# Fitting an antibody to a bacterial lipoyl-binding domain

How does an antibody grip a surface where acidic side chains, exposed backbone and small hydrophobic patches lie side by side? Polar groups give up water when buried and need partners in return, while nonpolar groups need a close fit. That is the problem posed by this site on a bacterial lipoyl-binding domain-containing protein.

Target sequence: MSTSDLLSEMPGSVVSIEKTVGDSVEADETILVIEAMKMEIPVAAPRAGKISTILVGPGDQISEGQKLAVIEF

Starting antibody Fv: VH: QVQLVQSGAEVKKPGASVKVSCKASGYTFLSYGMHWVRQAPGQGLEWMGRINPYSGQTKYAPRLQDRVTMTRDTSTSTVYMELSSLRSEDTAVYYCAREDHGGSLDYWGQGTTVTVSS VL: DVVMTQSPLSLPVTLGQPASISCKSSQSFSSSYRRGRFHWFQQRPGQSPRRLIYKVSNRASGVPDRFSGSGSGTDFTLKISRVEAEDVGVYYCMQLDKGPATFGQGTRLEIK

Here is the predicted structure of the unmutated complex.
């Protein structure tokens, strides 16, 4: 079993979570949305897998490189 | 089976502090935010704040931010809400509630009655 | 802070008749992602609140299909197509945005 961390590429805040723990996702499927630089930026799965954890919620402040979720494949 | 079980009723004097616990079970504790909401007798719901149990990040209602502290213990899957400098208007039922990933409060604790009287 | 204003605050309804509850926010939810921040809760007498409608229009598990939610911008509505005795209680709208979450004042639904 392998896992991959979904990390934020920039600081910002969480707008929405589009998936839940246990959901299957395909590559490039949006898992959550952040607001950075006054834009809503989708954060997508890097590859197909199953979401094992989500570590942020709407309104949370996030830092560049922060772990947002863990995906299993 | 998701469960949120809160600590028992408290009677406090003005000026004291109270710390209410909320023990979570039946789900991955770190993956869901926890909110605290109170309800004074005969009144509506008042949001007090939330905590991200993974990061420990908190956000508090501005009216309460100088008196409220929320913490968690990840080893026991328990969140805590502490309210200091109690006044009679803090008499209420205090609820913990789990935030689902959509930002809604999907499971609620049974409530903890806090009575502040001299 | 976003102020959520409910109307009516008291709603007496005859069994079997429709009911409608309005909730207006002081700030607009301008994107589809941000509309997912609006929810409805029901509190029956003597009970903890429970989730009724999430993300504007999605019924929570176990909620009958006579409940529906709608709205956009600043205006949101909860409807009950045919009120039953078990629907007695107080209904709250709630928003969660980048700032503090807020609830409406509550609408007390009673059978007349």
């Amino acid at each position: 079993m392998s896992t991959s961390d979904l990390l934020s590429e920039m600081p910002g805040s969480v707008v929405s979570i589009e998936k839940t723990v246990g959901d299957s996702v395909e590559a490039d499927e949006t898992i959550l949305v952040i607001e950075a630089m006054k834009m809503e930026i989708p954060v997508a799965a890097p590859r197909a897998g199953k979401i094992s954890t989500i570590l942020v919620g709407p309104g949370d402040q996030i830092s560049e490189g922060q772990k947002l979720a863990v995906i299993e494949f | 089976q998701v469960q949120l079980v809160q600590s028992g009723a408290e009677v406090k004097k003005p000026g004291a502090s109270v710390k209410v616990s909320c023990k979570a079970s039946g789900y991955t504790f770190l993956s869901y935010g926890m909110h605290w909401v109170r309800q004074a007798p005969g009144q509506g719901l008042e949001w007090m704040g939330r905590i991200n149990p993974y990061s420990g990040q908190t956000k508090y209602a501005p009216r309460l931010q100088d008196r409220v502290t929320m913490t968690r213990d990840t080893s026991t899957s328990t969140v805590y809400m502490e309210l200091s400098s109690l006044r009679s208007e803090d008499t209420a039922v205090y609820y913990c509630a789990r935030e689902d990933h959509g930002g809604s409060l999907d499971y609620w604790g049974q409530g903890t009655t806090v009575t502040v009287s001299s | 802070d976003v102020v959520m204003t409910q109307s009516p605050l008291s709603l007496p309804v005859t069994l079997g008749q429709p009911a409608s509850i309005s909730c207006k926010s002081s700030q607009s939810f301008s994107s589809s992602y941000r509309r997912g921040r609006f929810h409805w809760f029901q509190q029956r007498p003597g009970q903890s609140p429970r989730r009724l409608i999430y993300k504007v229009s999605n019924r929570a598990s176990g909620v009958p299909d006579r409940f529906s939610g709608s709205g956009s911008g600043t205006d949101f509505t909860l409807k009950i197509s045919r009120v039953e005795a078990e629907d007695v209680g107080v209904y709250y709208c709630m928003q969660l945005d980048k700032g503090p979450a807020t609830f409406g004042q509550g609408t007390r639904l009673e059978i007349k």

All structures and outcomes here are computed rather than measured, with each effect judged by comparing predicted interfaces. Antibody residues carry H: for the heavy chain or L: for the light chain, and target residues have no prefix. Numbering runs sequentially along each chain. Each variant is made from and compared with the working design, the best so far, and replaces it only by coming out ahead.

## Variant 1: H:Q57H

H:Q57H, in CDR-H2, is predicted to be harmful. The glutamine lies against target Q61 and hydrogen-bonds to its backbone, whereas histidine only grazes that residue. A rigid ring probably cannot place a polar atom where the flexible amide does.

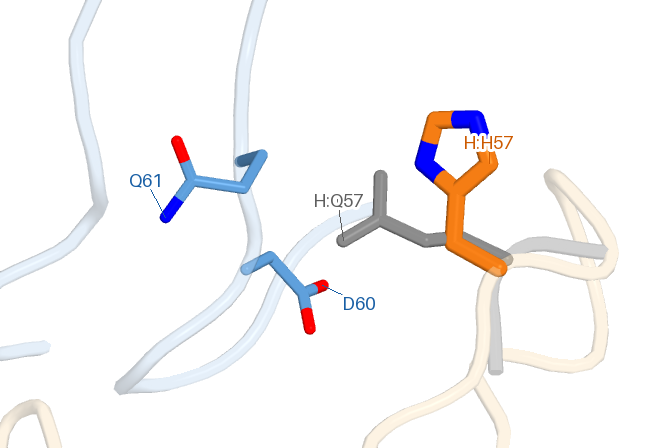
H:Q57H is shown with the old side chain in gray, the new one in orange, and target D60 and Q61 in blue. Here and below, any dashes link polar atoms that lie close in one sampled model; the description keeps to bonds found in a majority of the models.

## Variant 2: H:Y54T

With H:Y54T, also in CDR-H2, the antibody is predicted to bind more weakly. Both side chains rest against target L55, so the contact partner does not explain the difference. The broad aromatic ring may simply cover the leucine better than a small threonine can.

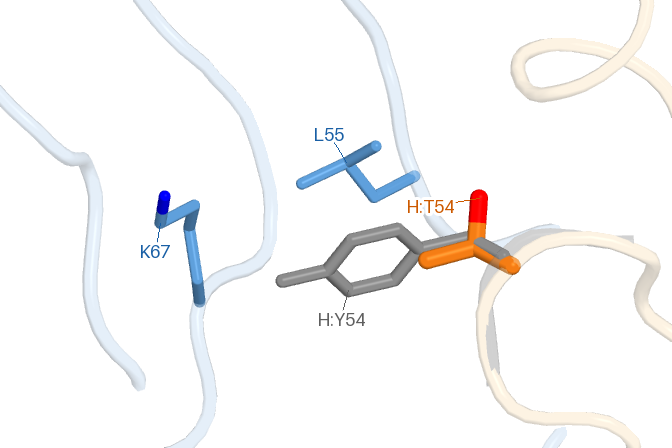
H:Y54T appears beside target L55 and K67.

## Variant 3: H:N52I

The CDR-H2 change H:N52I comes out far behind in the prediction. Asparagine hydrogen-bonds to the backbone of target L55 and to D60. With isoleucine the complex cannot be modelled reliably, so its contacts are unknown. Isoleucine is similar in size but has no polar group, which suggests that those hydrogen bonds matter.

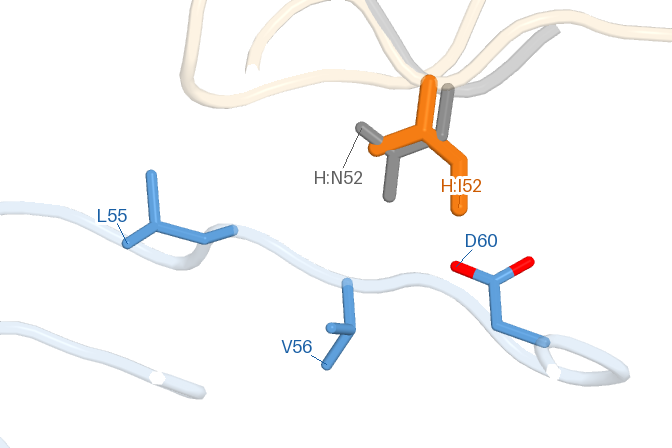
Target L55, V56 and D60 are drawn around H:N52I.

## Variant 4: H:R50S and L:S31T

Together, H:R50S in CDR-H2 and L:S31T in CDR-L1 are predicted to be harmless, but bring no gain and are not kept. H:R50 forms a salt bridge with target D60, leans on G59 and hydrogen-bonds to the backbone of P58 and G59. Serine there makes no lasting contact. On the light chain, threonine preserves the hydroxyl and the hydrogen bond to E40.

Meanwhile, H:K59 gains a salt bridge with D60. One positive residue may be standing in for another, which is a good reason to look beyond the changed position.

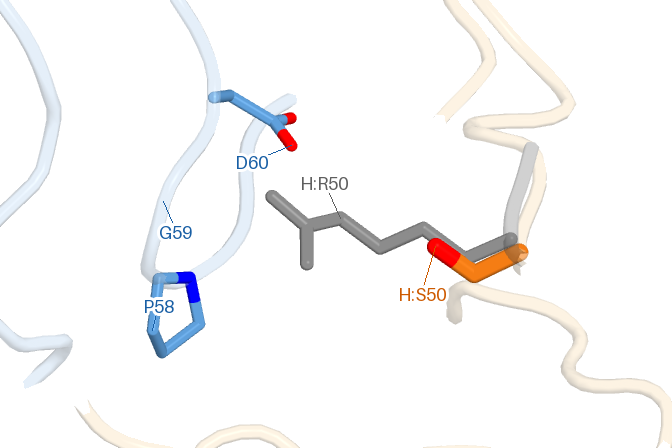
H:R50S is shown with target P58, G59 and D60.

## Variant 5: H:Y32R and H:N52H

Pairing H:Y32R in CDR-H1 with H:N52H is predicted to be harmful. The tyrosine only brushes target T20 and V21, and arginine finds no stable partner. Histidine at H:52 keeps the bond to the L55 backbone and sits against L55 and V56, but lacks the bond to D60.

Elsewhere, H:S31 and H:R50 lose their bonds to the backbone of I54 and G59 respectively, and H:H101 leaves V21. The heavy chain may be sitting differently, though neither change can be blamed alone.

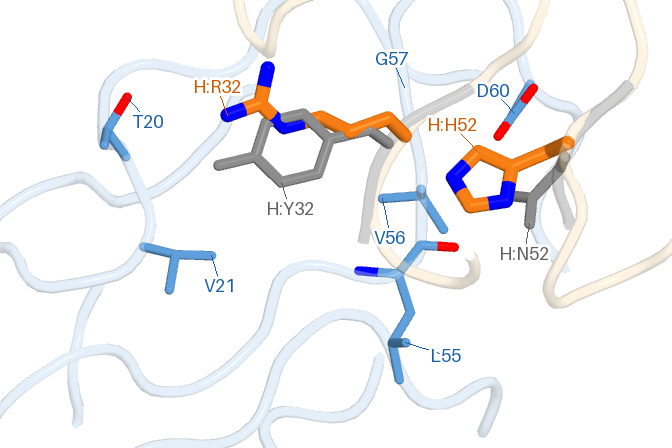
H:N52H and H:Y32R appear with target T20, V21, L55, V56, G57 and D60.

## Variant 6: H:H101A

H:H101A, in CDR-H3, is predicted to be very harmful. The histidine nestles among target I17, T20, V21 and I54 and hydrogen-bonds to T20. The alanine variant has no trustworthy predicted placement. A methyl group presumably replaces neither the ring's surface nor its polar nitrogen.

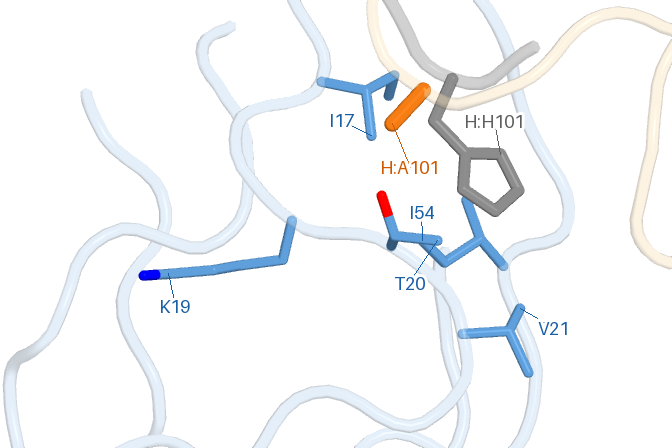
H:H101A is drawn with target I17, K19, T20, V21 and I54.

## Variant 7: L:R37L

The CDR-L1 variant L:R37L is predicted to bind more tightly and becomes the working design. Arginine touches target V15 and hydrogen-bonds to the backbone of V14 and V15. Leucine gives these up and settles against P58.

Proline's ring is a natural partner for a nonpolar side chain. The arginine's hydrogen bonds may not have repaid the cost of immobilizing a long, charged residue and stripping away its water.

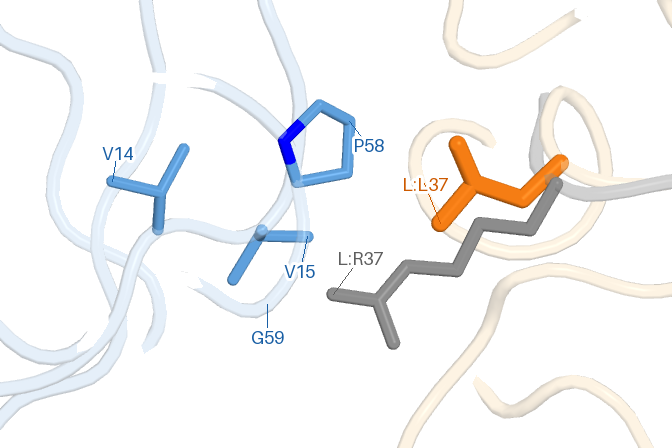
L:R37L is shown with target V14, V15, P58 and G59.

## Variant 8: H:R50M

With H:R50M, binding is predicted to be much weaker. In the working design, the arginine pairs with target D60, rests on G59 and bonds to its backbone. Methionine offers length without charge, and yields no dependable model of the complex.

Lost charge cannot be the whole explanation, because serine is tolerated here in variant 4. Perhaps a small residue lets H:K59 reach D60 while methionine obstructs it, but the two variants also differ in their light chains.

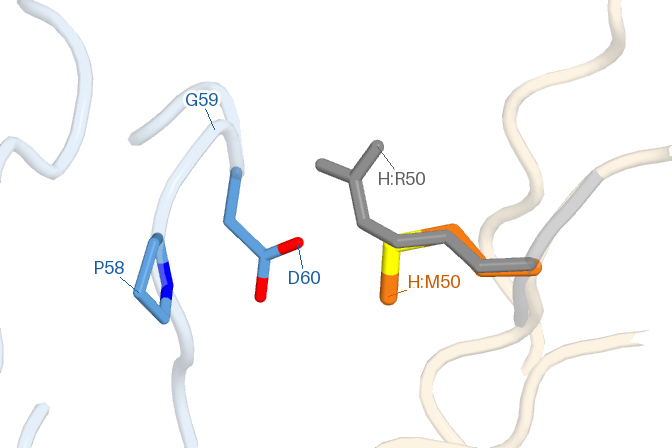
The H:R50M variant is laid onto the earlier design's pose, beside target P58, G59 and D60.

## Variant 9: L:P100V

L:P100V, in CDR-L3, is predicted to be helpful and is carried forward. Neither proline nor valine makes sustained contact with the target. However, L:L96 now meets target P58, while H:R50 no longer rests on G59. Proline restricts backbone geometry, so replacing it plausibly helps indirectly by letting the loop settle differently.

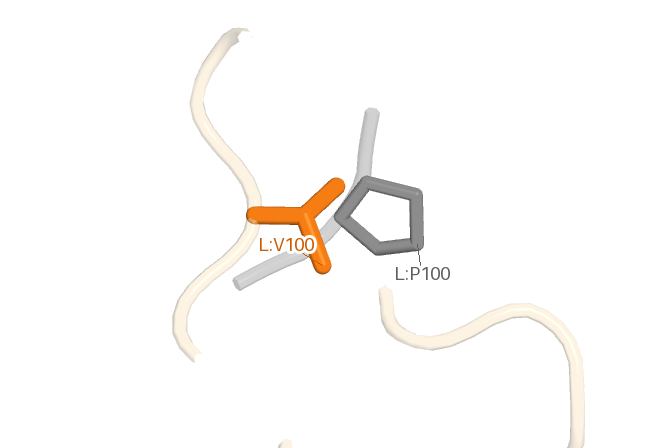
L:P100V is shown with no target residue close enough to draw.

## Variant 10: L:Y33R

The prediction puts L:Y33R, in CDR-L1, far behind the working design. Tyrosine lies across target E18 and V33. Arginine contacts S16 and V33 and forms salt bridges with E18 and E40, which looks attractive locally.

But L:L37 loses P58, and H:R50 loses its bond to the G59 backbone. The new charge pairs may draw the antibody away from a better overall fit.

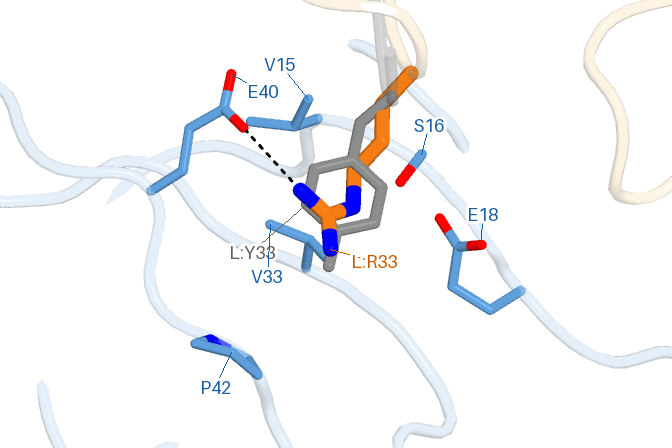
L:Y33R appears among target V15, S16, E18, V33, E40 and P42.

## Variant 11: L:S31K

L:S31K is predicted to weaken binding. Serine hydrogen-bonds to target E40, while lysine lies against it without forming a salt bridge. L:Y33 loses E18 and V33, and L:R34 loses V15, although L:G99 gains a backbone-to-backbone bond with P58.

Since threonine is tolerated in variant 4, a short hydroxyl side chain seems to suit this position, and a long one may displace its neighbours.

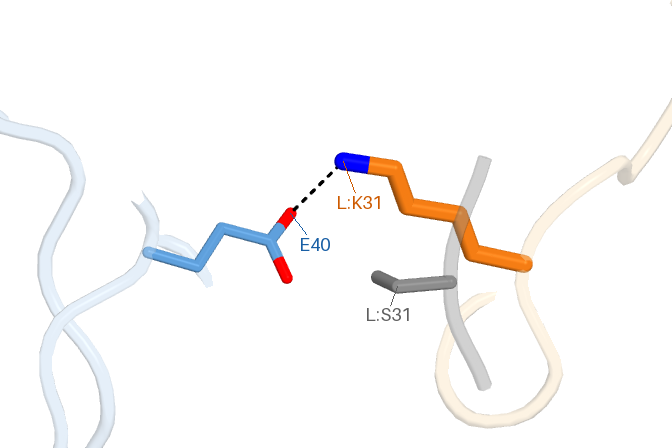
L:S31K is drawn next to target E40.

## Variant 12: L:G99D

L:G99D, in CDR-L3, comes out behind in the prediction. Glycine skims target P58 and G59, and aspartate holds no consistent contact. Such slight contacts explain little. The loop may need glycine's backbone freedom, or an added negative charge may be unwelcome at this acidic site.

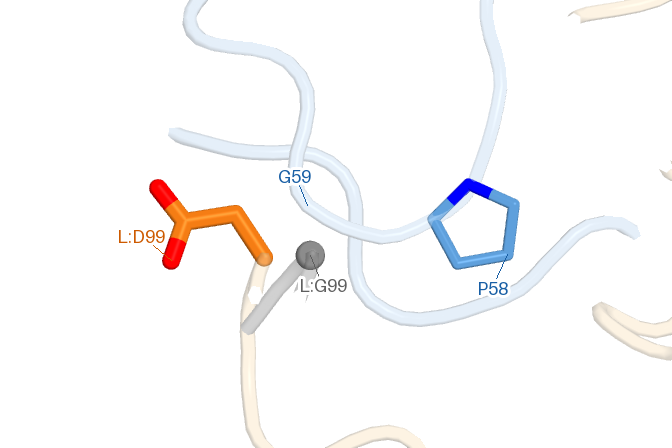
L:G99D is shown with target P58 and G59.

## Variant 13: H:S31E

The CDR-H1 change H:S31E is predicted to be harmless, and with no gain the working design keeps serine. A hydrogen bond to the backbone of target I54 gives way to contact with neighbouring T53, apparently an even trade.

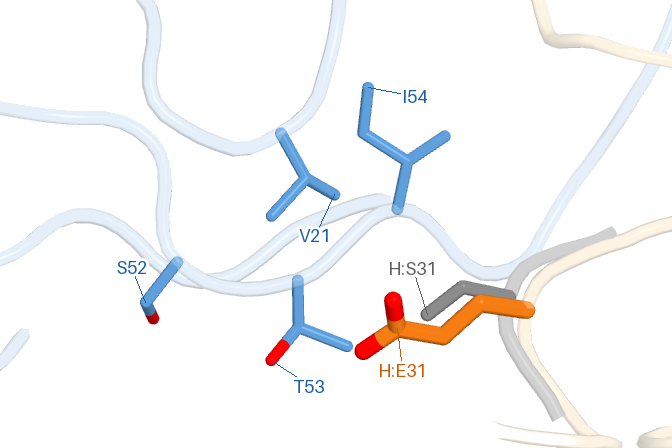
Target V21, S52, T53 and I54 are drawn near H:S31E.

## Variant 14: L:Y33N

The L:Y33N variant is predicted to bind more weakly. Asparagine abandons the tyrosine's contacts with target E18 and V33 and finds no lasting replacement. L:S31 also loses its bond to E40, and L:R34 loses V15 and its salt bridge with E35. New bonds from H:R50 and L:G99 to the P58 backbone do not make up the difference.

Taken with variant 10, this suggests that the aromatic ring helps seat all of CDR-L1.

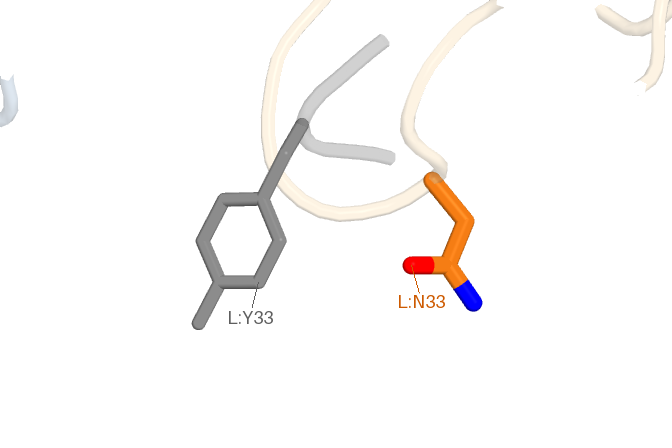
L:Y33N is shown with the old binder laid onto the new pose and no target residue close enough to draw.

## Variant 15: H:Q57N

Shortening the side chain with H:Q57N is predicted to be harmful. Glutamine here contacts target D60 and Q61 and bonds to the Q61 backbone. Asparagine scarcely reaches Q61, and H:R50 loses its bond to the G59 backbone. The amide is the same but sits one carbon closer to the main chain, so, as with histidine, placement is the likely problem.

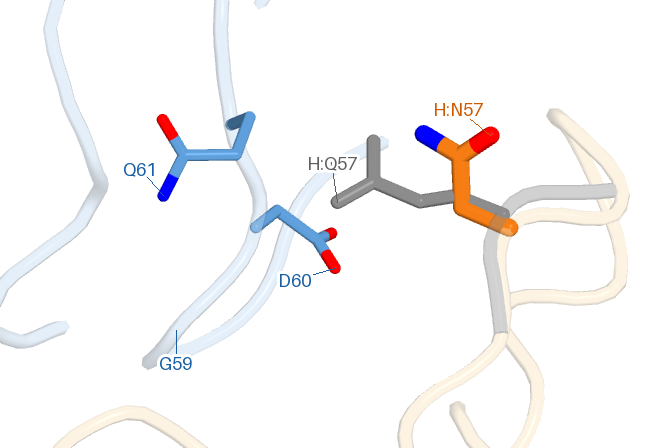
H:Q57N appears with target G59, D60 and Q61.

## Variant 16: H:G33I and L:L96N

H:G33I in CDR-H1 and L:L96N in CDR-L3 together come out ahead in the prediction, and both join the working design. Isoleucine covers target G57, where the antibody's glycine made no regular contact. Asparagine retains only a faint touch of the leucine's contact with P58.

Nearby, H:R50 shifts its backbone bond from G59 to P58, H:K59 meets G59 and bonds to its backbone, and H:Q57 leaves D60. A target glycine leaves room for a bulky partner, so filling that space may help, but neither change is tested alone.

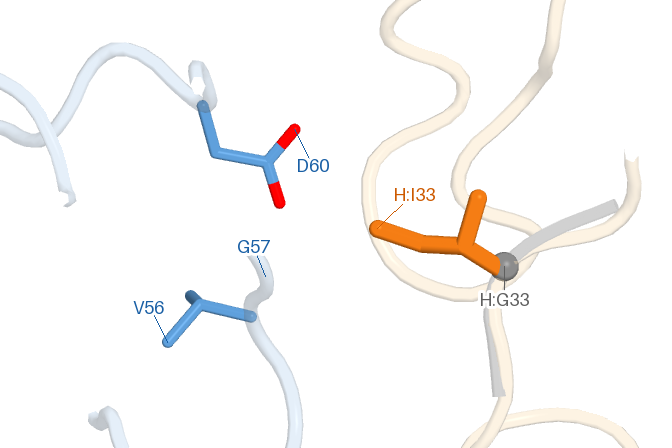
H:G33I is shown with target V56, G57 and D60.

## Variant 17: H:S31D

H:S31D comes out about level in the prediction and is not adopted. Like glutamate, aspartate exchanges the bond to the backbone of target I54 for contact with T53. That hydrogen bond again appears replaceable.

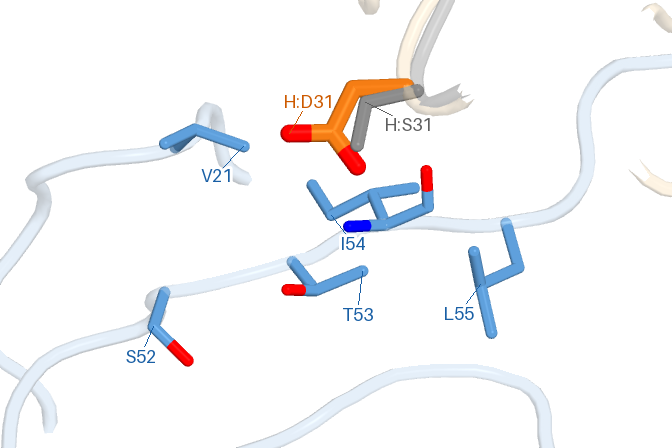
H:S31D is drawn with target V21, S52, T53, I54 and L55.

## The final design

The best design carries L:R37L, L:P100V, H:G33I and L:L96N. It comes out far ahead of the starting antibody in the prediction, and its interface is modelled with confidence.

Final sequence: VH: QVQLVQSGAEVKKPGASVKVSCKASGYTFLSYIMHWVRQAPGQGLEWMGRINPYSGQTKYAPRLQDRVTMTRDTSTSTVYMELSSLRSEDTAVYYCAREDHGGSLDYWGQGTTVTVSS VL: DVVMTQSPLSLPVTLGQPASISCKSSQSFSSSYRRGLFHWFQQRPGQSPRRLIYKVSNRASGVPDRFSGSGSGTDFTLKISRVEAEDVGVYYCMQNDKGVATFGQGTRLEIK

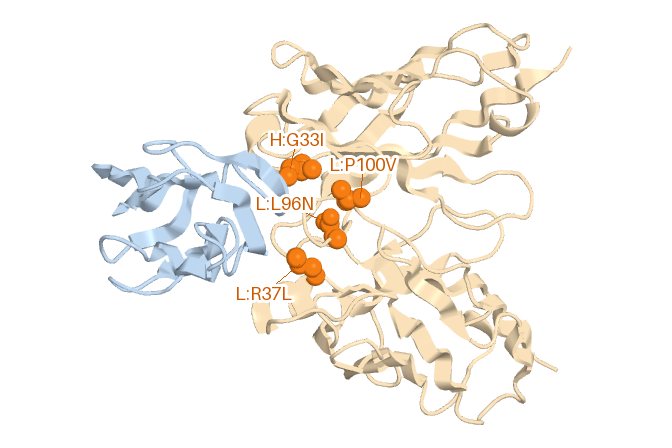
The whole final complex shows the target in pale blue and the antibody in pale orange, with side chains that differ from the start as orange spheres.

## What this target wants from a binder

Along target L55 to Q61, the predictions favor well-placed polar groups: a short amide at H:52, a longer one at H:57, and a positive partner for D60, supplied here by H:R50. They also favor nonpolar cover on this stretch, with H:Y54 on L55 and L:L37 on P58. H:I33 on G57 is supported only in combination with L:N96.

Elsewhere, they favor histidine at H:101 among I17, T20, V21 and I54, tyrosine at L:33 over E18 and V33, and a small hydroxyl at L:31 for E40. L:R34 pairs with E35 and E40, although no variant tests it. In CDR-L3, glycine at L:99 and valine at L:100 are preferred despite little direct contact, while H:31 accepts serine or either acid.

The predictions argue against shrinking the contacting rings, putting hydrophobic side chains at H:50 or H:52, and adding long positive residues at L:31 or L:33 merely because glutamates lie nearby.